Editing a nanobody against an excinuclease domain protein

The starting design is a nanobody modelled against an excinuclease ABC C subunit domain protein from Bacteroidota, possibly a single domain of it. It sits mostly along the target's C-terminal helices, using its framework as well as its three CDR loops. All structures and binding outcomes here are computed predictions rather than measurements.

Target sequence: MECFVYIIYSEKLDQFYKGQTQNIQKRIERHNAGSEKATKAGCPWRFIWSGQKDSRSEALLLENKLKNLSRKRLIQFMLKYSEGFATQNELLFIQKLS

Starting nanobody: QVQLVESGGGVVQAGGSLRLSCAASGSGYRILSMAWYRQAPGNVRRLVAAIDDADGSINYEDSVRGRFTISRDNAENTVSLQMNSLKPEDTAIYYCNVQYIDLRTRRRRQSWGQGTQVTVSS

Predicted structure:
């Protein structure tokens, strides 16, 4: 029903991670609990951006697109779709990296 | 649907001041944040200042901190940007932005004003 694509950031690694979920809060809590092999090394993760899609297939398509973007293009994408930022503080943070 | 009406732009000399104002109207939404962006010629639109509705926190782009002040009148859903000590590099079209939840669909949306030109001559 609700399908989200999300982007989180690790200051420790200076890296973004892209995923999809039906529950952003629960998923990010799992990342930050160290329960996910792919993201354990980067804890703590900061929630940056999300987008809602009407279906899981649409969310998977966007997730795959974001995973294939360079860092520069990922930043440009988020700034273009700025309504997805968690707060304006995250927007300003990303804007400084552009 | 949110409608935004901007005012206050113009031409000023460097060192001068302007105050921008933007009123949000309409029904069926809950405001999440109100903000000012600007777009200089040949550049992308960039956030200048914002107020988050949930906790009232205020954020500024580094280049305007100390010179610009964003404020909001919650009773009238009006956001203002007081711009002091203006510089030629502040020349841009300034846009009011509101992010909101559409109460019918529960989806996050945003709306933009029409833009108002600010020109700072040296």
């Amino acid at each position: 029903m609700e399908c989200f694509v999300y982007i989180i950031y690790s200051e420790k690694l200076d890296q973004f991670y892209k995923g999809q979920t039906q529950n952003i809060q629960k998923r990010i809590e799992r990342h930050n609990a160290g329960s996910e092999k792919a993201t354990k090394a980067g804890c703590p993760w900061r929630f940056i951006w999300s987008g809602q899609k009407d279906s899981r297939s649409e969310a998977l398509l966007l997730e795959n697109k974001l995973k294939n973007l360079s860092r520069k293009r990922l930043i440009q994408f988020m700034l273009k779709y700025s309504e997805g930022f968690a707060t304006q503080n995250e927007l300003l943070f990303i804007q400084k990296l552009s | 649907q949110v409608q935004l009406v901007e005012s206050g732009g113009g031409v000023v000399q460097a060192g001068g001041s302007l105050r921008l104002s933007c009123a949000a109207s309409g029904s069926g939404y809950r405001i999440l944040s109100m903000a000012w962006y600007r777009q200089a010629p040949g550049n992308v639109r960039r956030l200048v200042a914002a107020i988050d509705d949930a906790d009232g926190s205020i954020n500024y782009e580094d280049s305007v901190r100390g010179r610009f002040t964003i404020s909001r009148d919650n009773a009238e859903n009006t956001v203002s940007l007081q711009m002091n000590s203006l510089k030629p590099e502040d020349t841009a079209i300034y846009y009011c932005n509101v992010q909101y939840i559409d109460l019918r669909t529960r989806r996050r949306r945003q709306s933009w004003g029409q833009g108002t030109q600010v020109t700072v001559s040296s």

Numbering is sequential along each chain. The nanobody's Ser33 and Ala50 meet target Gln88, and its Asn59 rests on Leu92. Framework Arg46 hydrogen bonds to target Gln95 and Ser98, while neighboring Leu47 lies against Leu91 and Leu92. From CDR3, Gln99 and Gln110 reach target Glu83, and Arg107 reaches Gln52 and Asp54. Every edit is made in the nanobody.

Q: What happens on changing arginine 107 to glycine? The arginine lies against target Gln52, hydrogen bonds to its backbone and forms a salt bridge with Asp54.

A: The mutant ranks worse than the start. Gly107 makes no lasting contact, and binder Gln99 loses its hydrogen bond to the target's Ser82 backbone. Framework Tyr37 gains contact with target Leu91, apparently too little to replace the arginine.

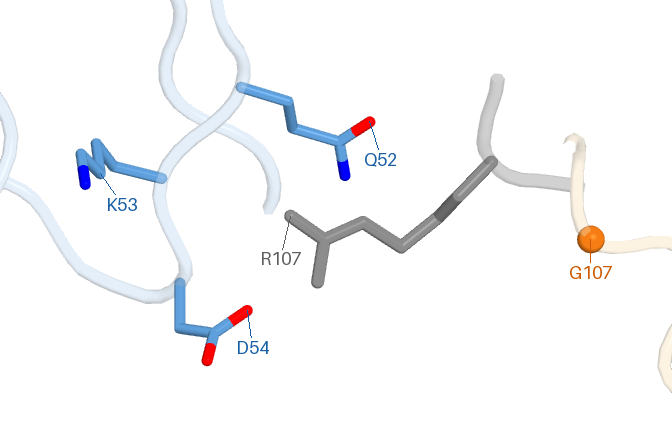
Arginine 107 (gray) to glycine (orange), with target Gln52, Lys53 and Asp54 in blue. Each close-up shows one of several predicted models, with close polar atoms joined by dashes; the discussion ignores those that don't recur across predictions.

Q: What about alanine 35 to glycine, at a CDR1 position with no steady hold on the target?

A: This is predicted to strengthen binding, and it becomes the current lead. Gly35 makes no steady contact either, and binder Gln99 and Arg107 lose their hydrogen bonds to the target backbone. The contacts do not explain the gain.

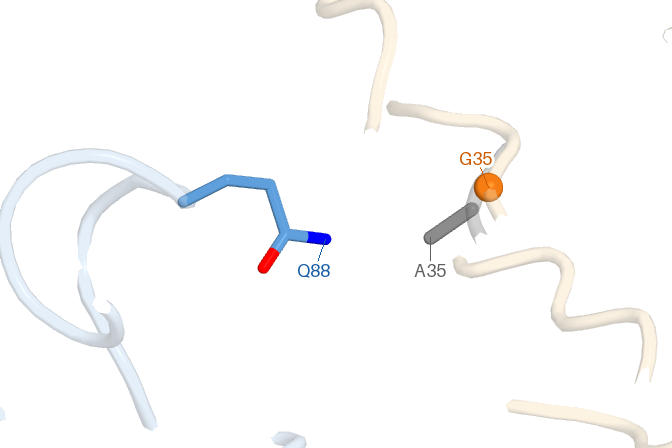
Alanine 35 to glycine, with target Gln88.

Q: How does arginine 107 to leucine fare? In the current lead, the arginine rests on target Gln52 and pairs with Asp54.

A: It is a far poorer predicted binder. Leu107 only grazes Gln52. Like glycine, it has no charge to offer Asp54, which suggests that the salt bridge matters.

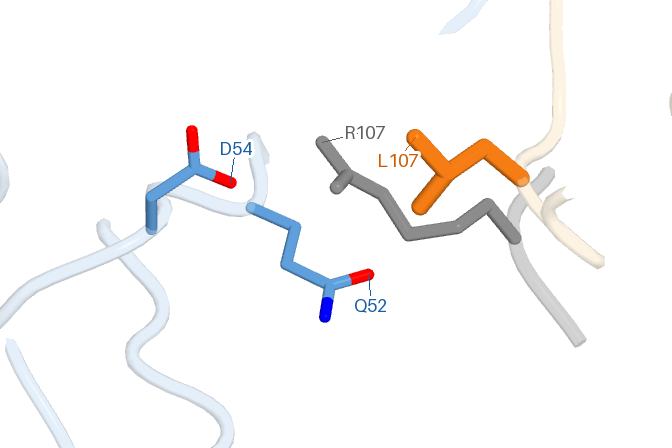
Arginine 107 to leucine, with target Gln52 and Asp54.

Q: Next door in CDR3, Arg108 just brushes target Glu83 and Phe85. What does arginine 108 to proline do?

A: The mutant comes out behind in the prediction. Pro108 keeps no regular contact with the target. Losing that light touch, or constraining the loop's backbone, could be responsible.

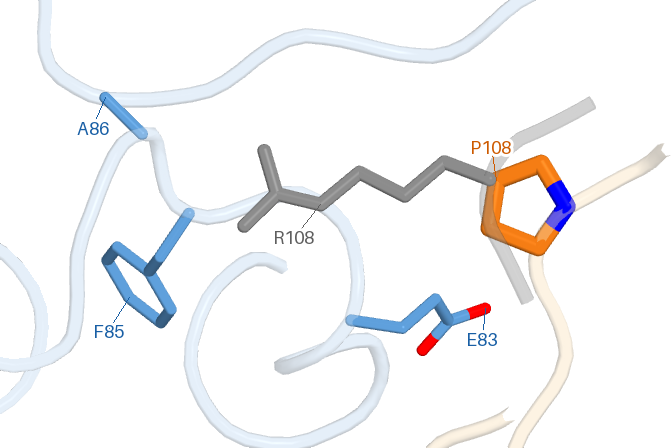
Arginine 108 to proline, with target Glu83, Phe85 and Ala86.

Q: In CDR2, Ala50 sits against target Gln88. What follows from alanine 50 to isoleucine?

A: The edit is predicted to weaken binding. Ile50 still meets Gln88, and binder Arg108 gains a hydrogen bond to the target's Glu83 backbone, but binder Ser33 loses its bond to Gln88. The branched side chain may crowd that glutamine.

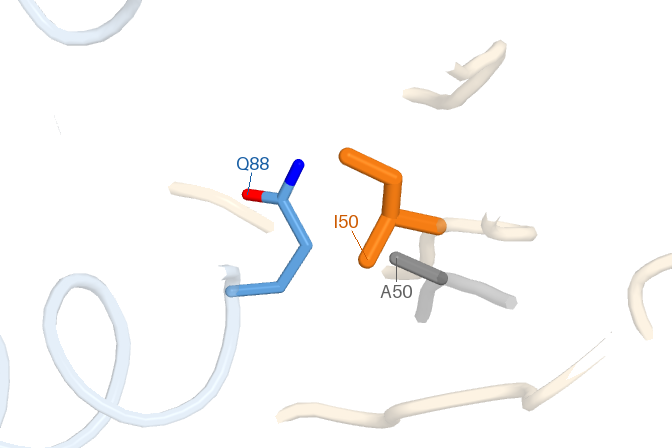
Alanine 50 to isoleucine, with target Gln88.

Q: And arginine 108 to threonine, replacing the side chain that skims target Glu83 and Phe85?

A: It ranks worse. Thr108 settles against Glu83, so closer contact alone does not seem to help, and the cause of the drop is unclear.

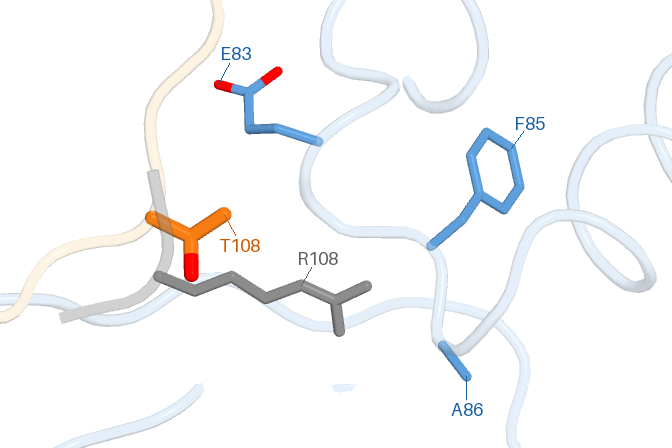
Arginine 108 to threonine, with target Glu83, Phe85 and Ala86.

Q: Ser33 in CDR1 hydrogen bonds to target Gln88. What is the effect of serine 33 to tyrosine?

A: The mutant is a better predicted binder, and Tyr33 joins Gly35 in the current lead. Tyrosine trades the hydrogen bond for packing against Gln88, while binder Asn59 gains a hydrogen bond to target Asn89. A flat ring probably gives the glutamine a broader surface to lie on.

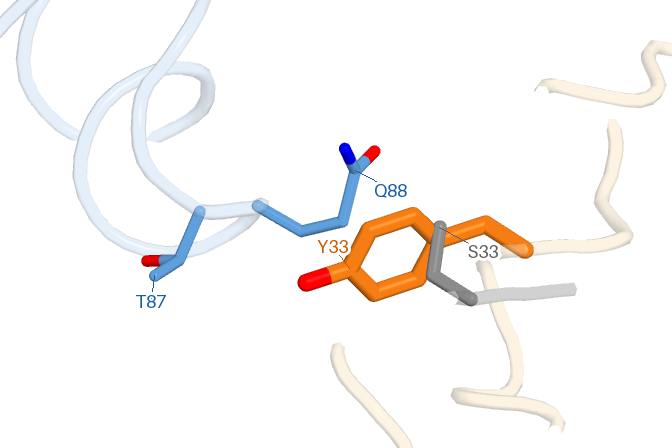
Serine 33 to tyrosine, with target Thr87 and Gln88.

Q: With that ring resting on target Gln88, what does tyrosine 33 to tryptophan do?

A: It is predicted to weaken binding greatly. Trp33 lies against target Thr87 instead, and Gln88 loses both its packing with binder Leu47 and a hydrogen bond from binder Gln99. The larger ring seems to disrupt the fit around Gln88.

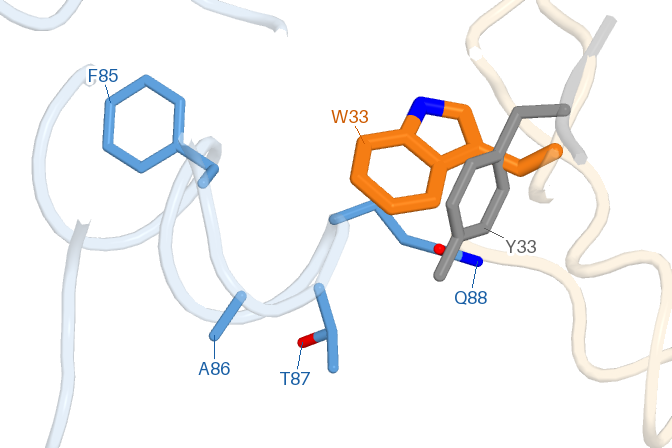
Tyrosine 33 to tryptophan, with target Phe85, Ala86, Thr87 and Gln88.

Q: Binder Arg108 now lightly touches target Glu83, Phe85 and Ala86. How does arginine 108 to serine compare?

A: The edit is predicted to be deleterious. Ser108 keeps only a faint contact with Glu83. Its shorter reach may cost something, though such marginal contacts are thin evidence.

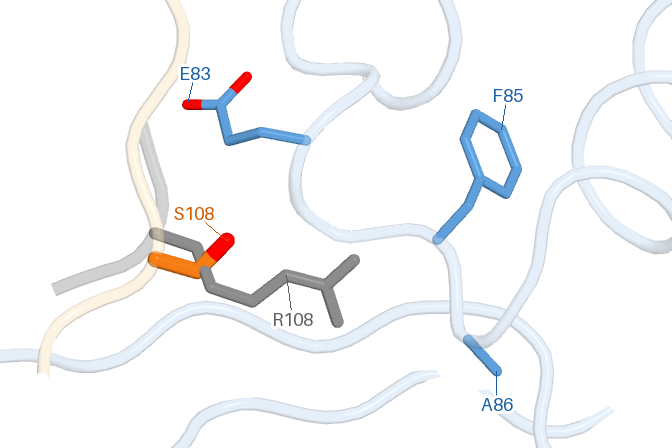
Arginine 108 to serine, with target Glu83, Phe85 and Ala86.

Q: In CDR2, Asn59 lies against target Gln88 and Leu92 and hydrogen bonds to Asn89. What about asparagine 59 to phenylalanine?

A: This comes out ahead in the prediction and is carried forward with Gly35 and Tyr33. Phe59 presses against Gln88 and Asn89, giving up the hydrogen bond and the Leu92 contact. Side-chain amides are flat as well as polar, so an aromatic face plausibly suits them.

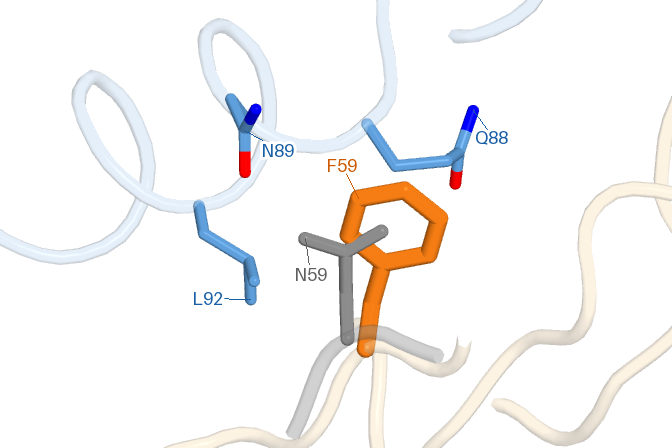
Asparagine 59 to phenylalanine, with target Gln88, Asn89 and Leu92.

Q: What comes of phenylalanine 59 to aspartate, replacing the ring that covers target Gln88 and Asn89?

A: The mutant ranks far worse. The prediction cannot place it reliably on the target, so its contacts cannot be read. Losing the ring and having to bury a charge are possible causes.

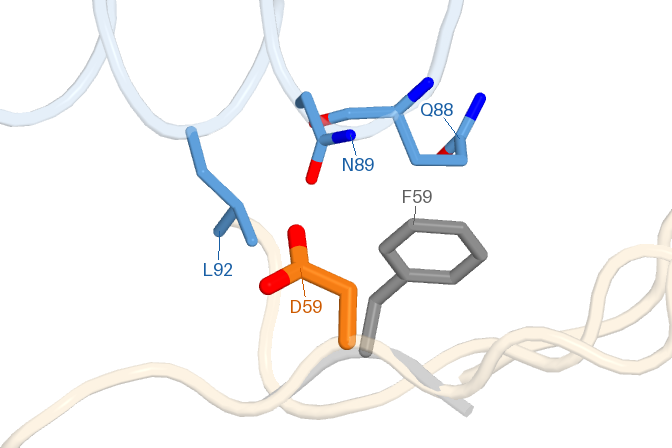
Phenylalanine 59 to aspartate, overlaid on the current lead's pose, with target Gln88, Asn89 and Leu92.

Q: How does arginine 108 to threonine fare with Tyr33 and Phe59 in place? The arginine still grazes target Glu83 and Phe85.

A: This time it is predicted to be neutral, and the current lead keeps its arginine. Thr108 again sits against Glu83. The edit's cost appears to depend on the rest of the binder.

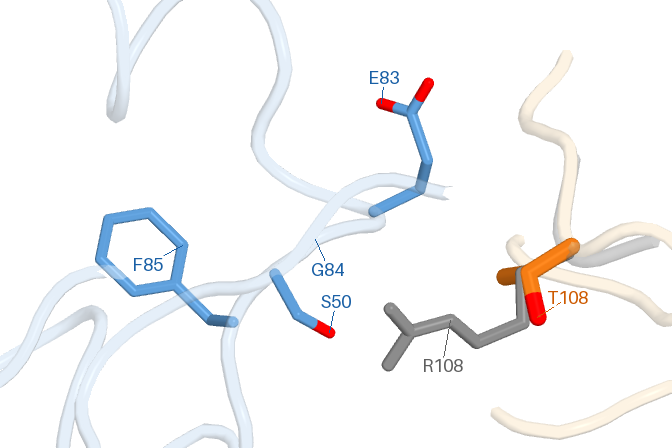
Arginine 108 to threonine, with target Ser50, Glu83, Gly84 and Phe85.

Q: What does phenylalanine 59 to tryptophan do, where the existing ring meets target Gln88 and Asn89?

A: It gives a poorer predicted binder. Trp59 contacts Gln88 and Leu92 and hydrogen bonds to Asn89, much as asparagine did. Those contacts look favorable and do not explain the loss, though the bulkier ring may fit less comfortably.

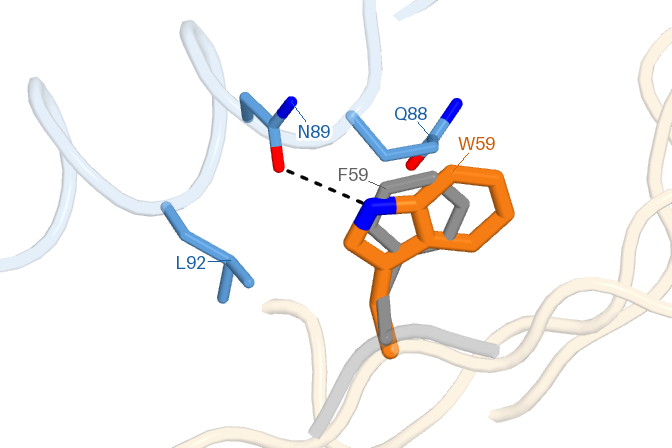
Phenylalanine 59 to tryptophan, with target Gln88, Asn89 and Leu92.

Q: And phenylalanine 59 to leucine, swapping the ring on target Gln88 and Asn89 for an aliphatic side chain?

A: The mutant falls far behind in the prediction, even though Leu59 touches Gln88, Asn89 and Leu92. Hydrophobic contact alone seems insufficient, and the ring's flat shape may be what counts.

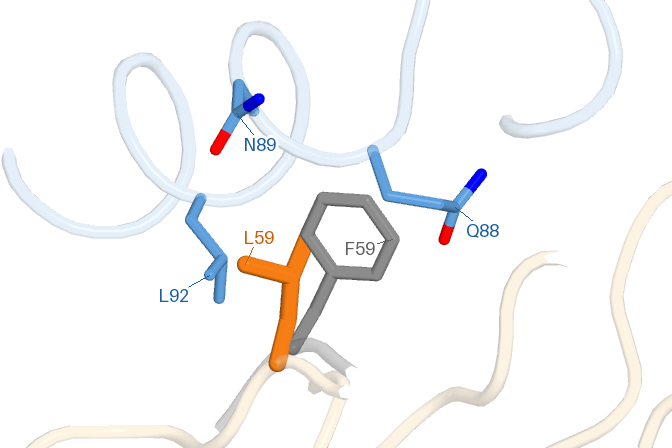
Phenylalanine 59 to leucine, with target Gln88, Asn89 and Leu92.

Q: How about phenylalanine 59 to serine, a small polar residue in place of the ring against target Gln88 and Asn89?

A: Binding is predicted to weaken. Ser59 scarcely reaches Gln88, Asn89 and Leu92, so lost packing is a likely reason. The contacts do not show why serine costs less than leucine.

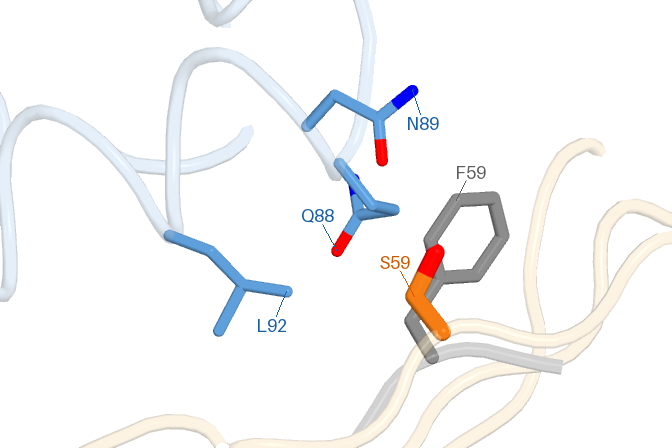
Phenylalanine 59 to serine, with target Gln88, Asn89 and Leu92.

Q: Binder Arg108 has only glancing contact with target Glu83 and Phe85. What happens with arginine 108 to lysine?

A: The mutant ranks about level with the current lead and is not adopted. Lys108 hydrogen bonds to the Phe85 backbone. At the edge of an interface, such a bond may do little more than replace one to water.

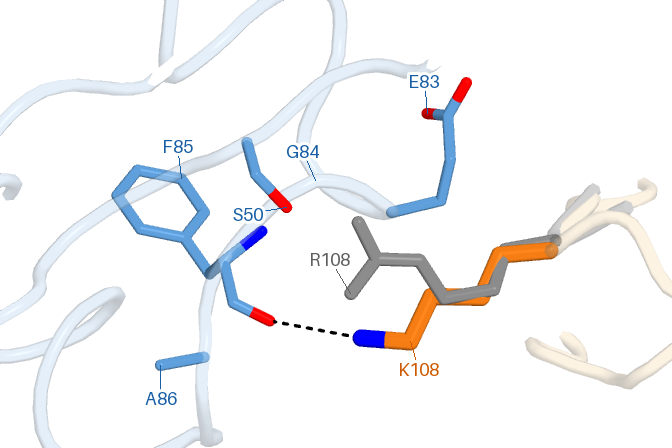
Arginine 108 to lysine, with target Ser50, Glu83, Gly84, Phe85 and Ala86.

Q: Binder Tyr33 leans on target Gln88. What does tyrosine 33 to serine, the starting residue, do now that Phe59 is present?

A: It is predicted to be strongly deleterious. Ser33 recovers its hydrogen bond to Gln88, but binder Gln99 loses its own bond to that residue. The tyrosine may both cover Gln88 and hold it in position for other partners.

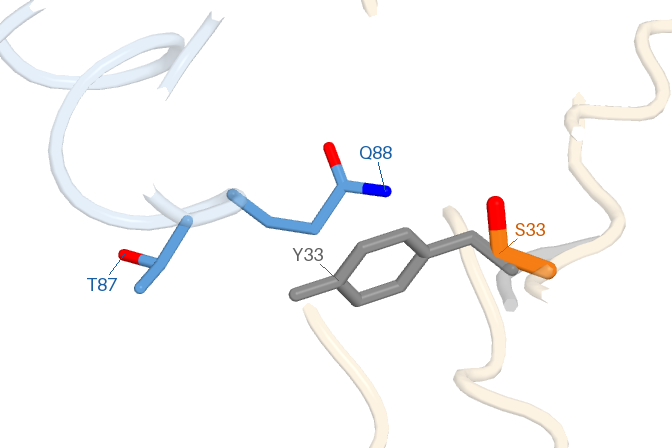
Tyrosine 33 to serine, with target Thr87 and Gln88.

Q: In CDR3, Gln99 rests against target Glu83 and hydrogen bonds to Gln88. What is the effect of glutamine 99 to lysine?

A: The mutant ranks worse. Lys99 lies along target Ser82 and Glu83 and hydrogen bonds to Ser82, with no salt bridge to the glutamate. Giving up the bond to Gln88 probably outweighs what it gains.

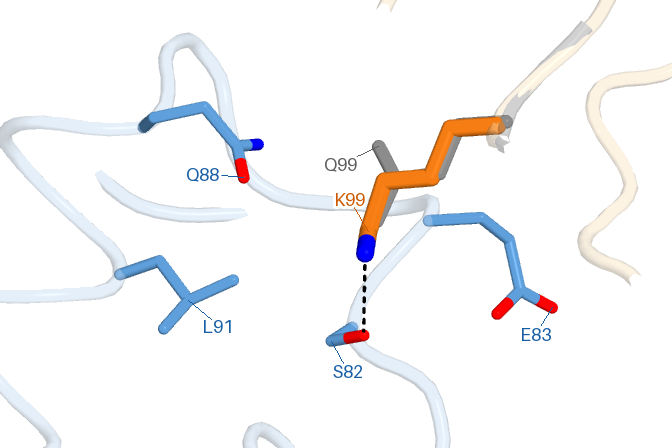
Glutamine 99 to lysine, with target Ser82, Glu83, Gln88 and Leu91.

The best design overall carries serine 33 to tyrosine, alanine 35 to glycine and asparagine 59 to phenylalanine. It is a far better predicted binder than the start, with a confidently modelled interface.

Final nanobody: QVQLVESGGGVVQAGGSLRLSCAASGSGYRILYMGWYRQAPGNVRRLVAAIDDADGSIFYEDSVRGRFTISRDNAENTVSLQMNSLKPEDTAIYYCNVQYIDLRTRRRRQSWGQGTQVTVSS

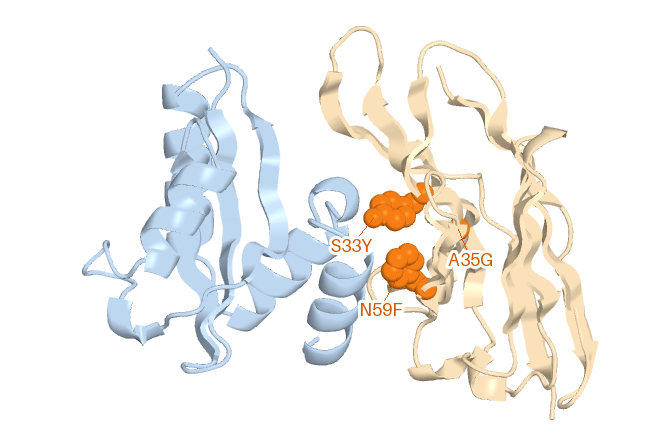
The final complex, with the target in pale blue, the nanobody in pale orange and the side chains that differ from the start as orange spheres.

What does this target want from a binder? The predictions favor a close fit around target Gln88: tyrosine at binder position 33, phenylalanine at 59 also covering target Asn89, and a hydrogen-bonding glutamine at 99. They prefer small residues nearby, with alanine at 50 and, for unexplained reasons, glycine at 35. They also favor arginine at 107, paired with target Asp54. Binder position 108 is more forgiving in the final design, where lysine or threonine does about as well as arginine, although proline, serine and threonine rank worse in earlier leads.

The rest of the modelled interface is untested by edits. Binder Tyr37 and Gln110 hydrogen bond to target Ser82, with Gln110 also engaging Glu83. Binder Val44 meets target Leu79, Leu47 covers target Leu91 and Leu92, Arg46 bonds to target Gln95 and Ser98, and Asp62 forms a salt bridge with target Lys96.

The predictions disfavor removing the binder's Arg107, putting isoleucine at 50 or lysine at 99, and replacing either the Tyr33 or Phe59 ring, whether with the larger tryptophan or with the nonaromatic residues tried. On this polar patch of helix, they favor a well-sized aromatic ring over the hydrogen bond it replaces.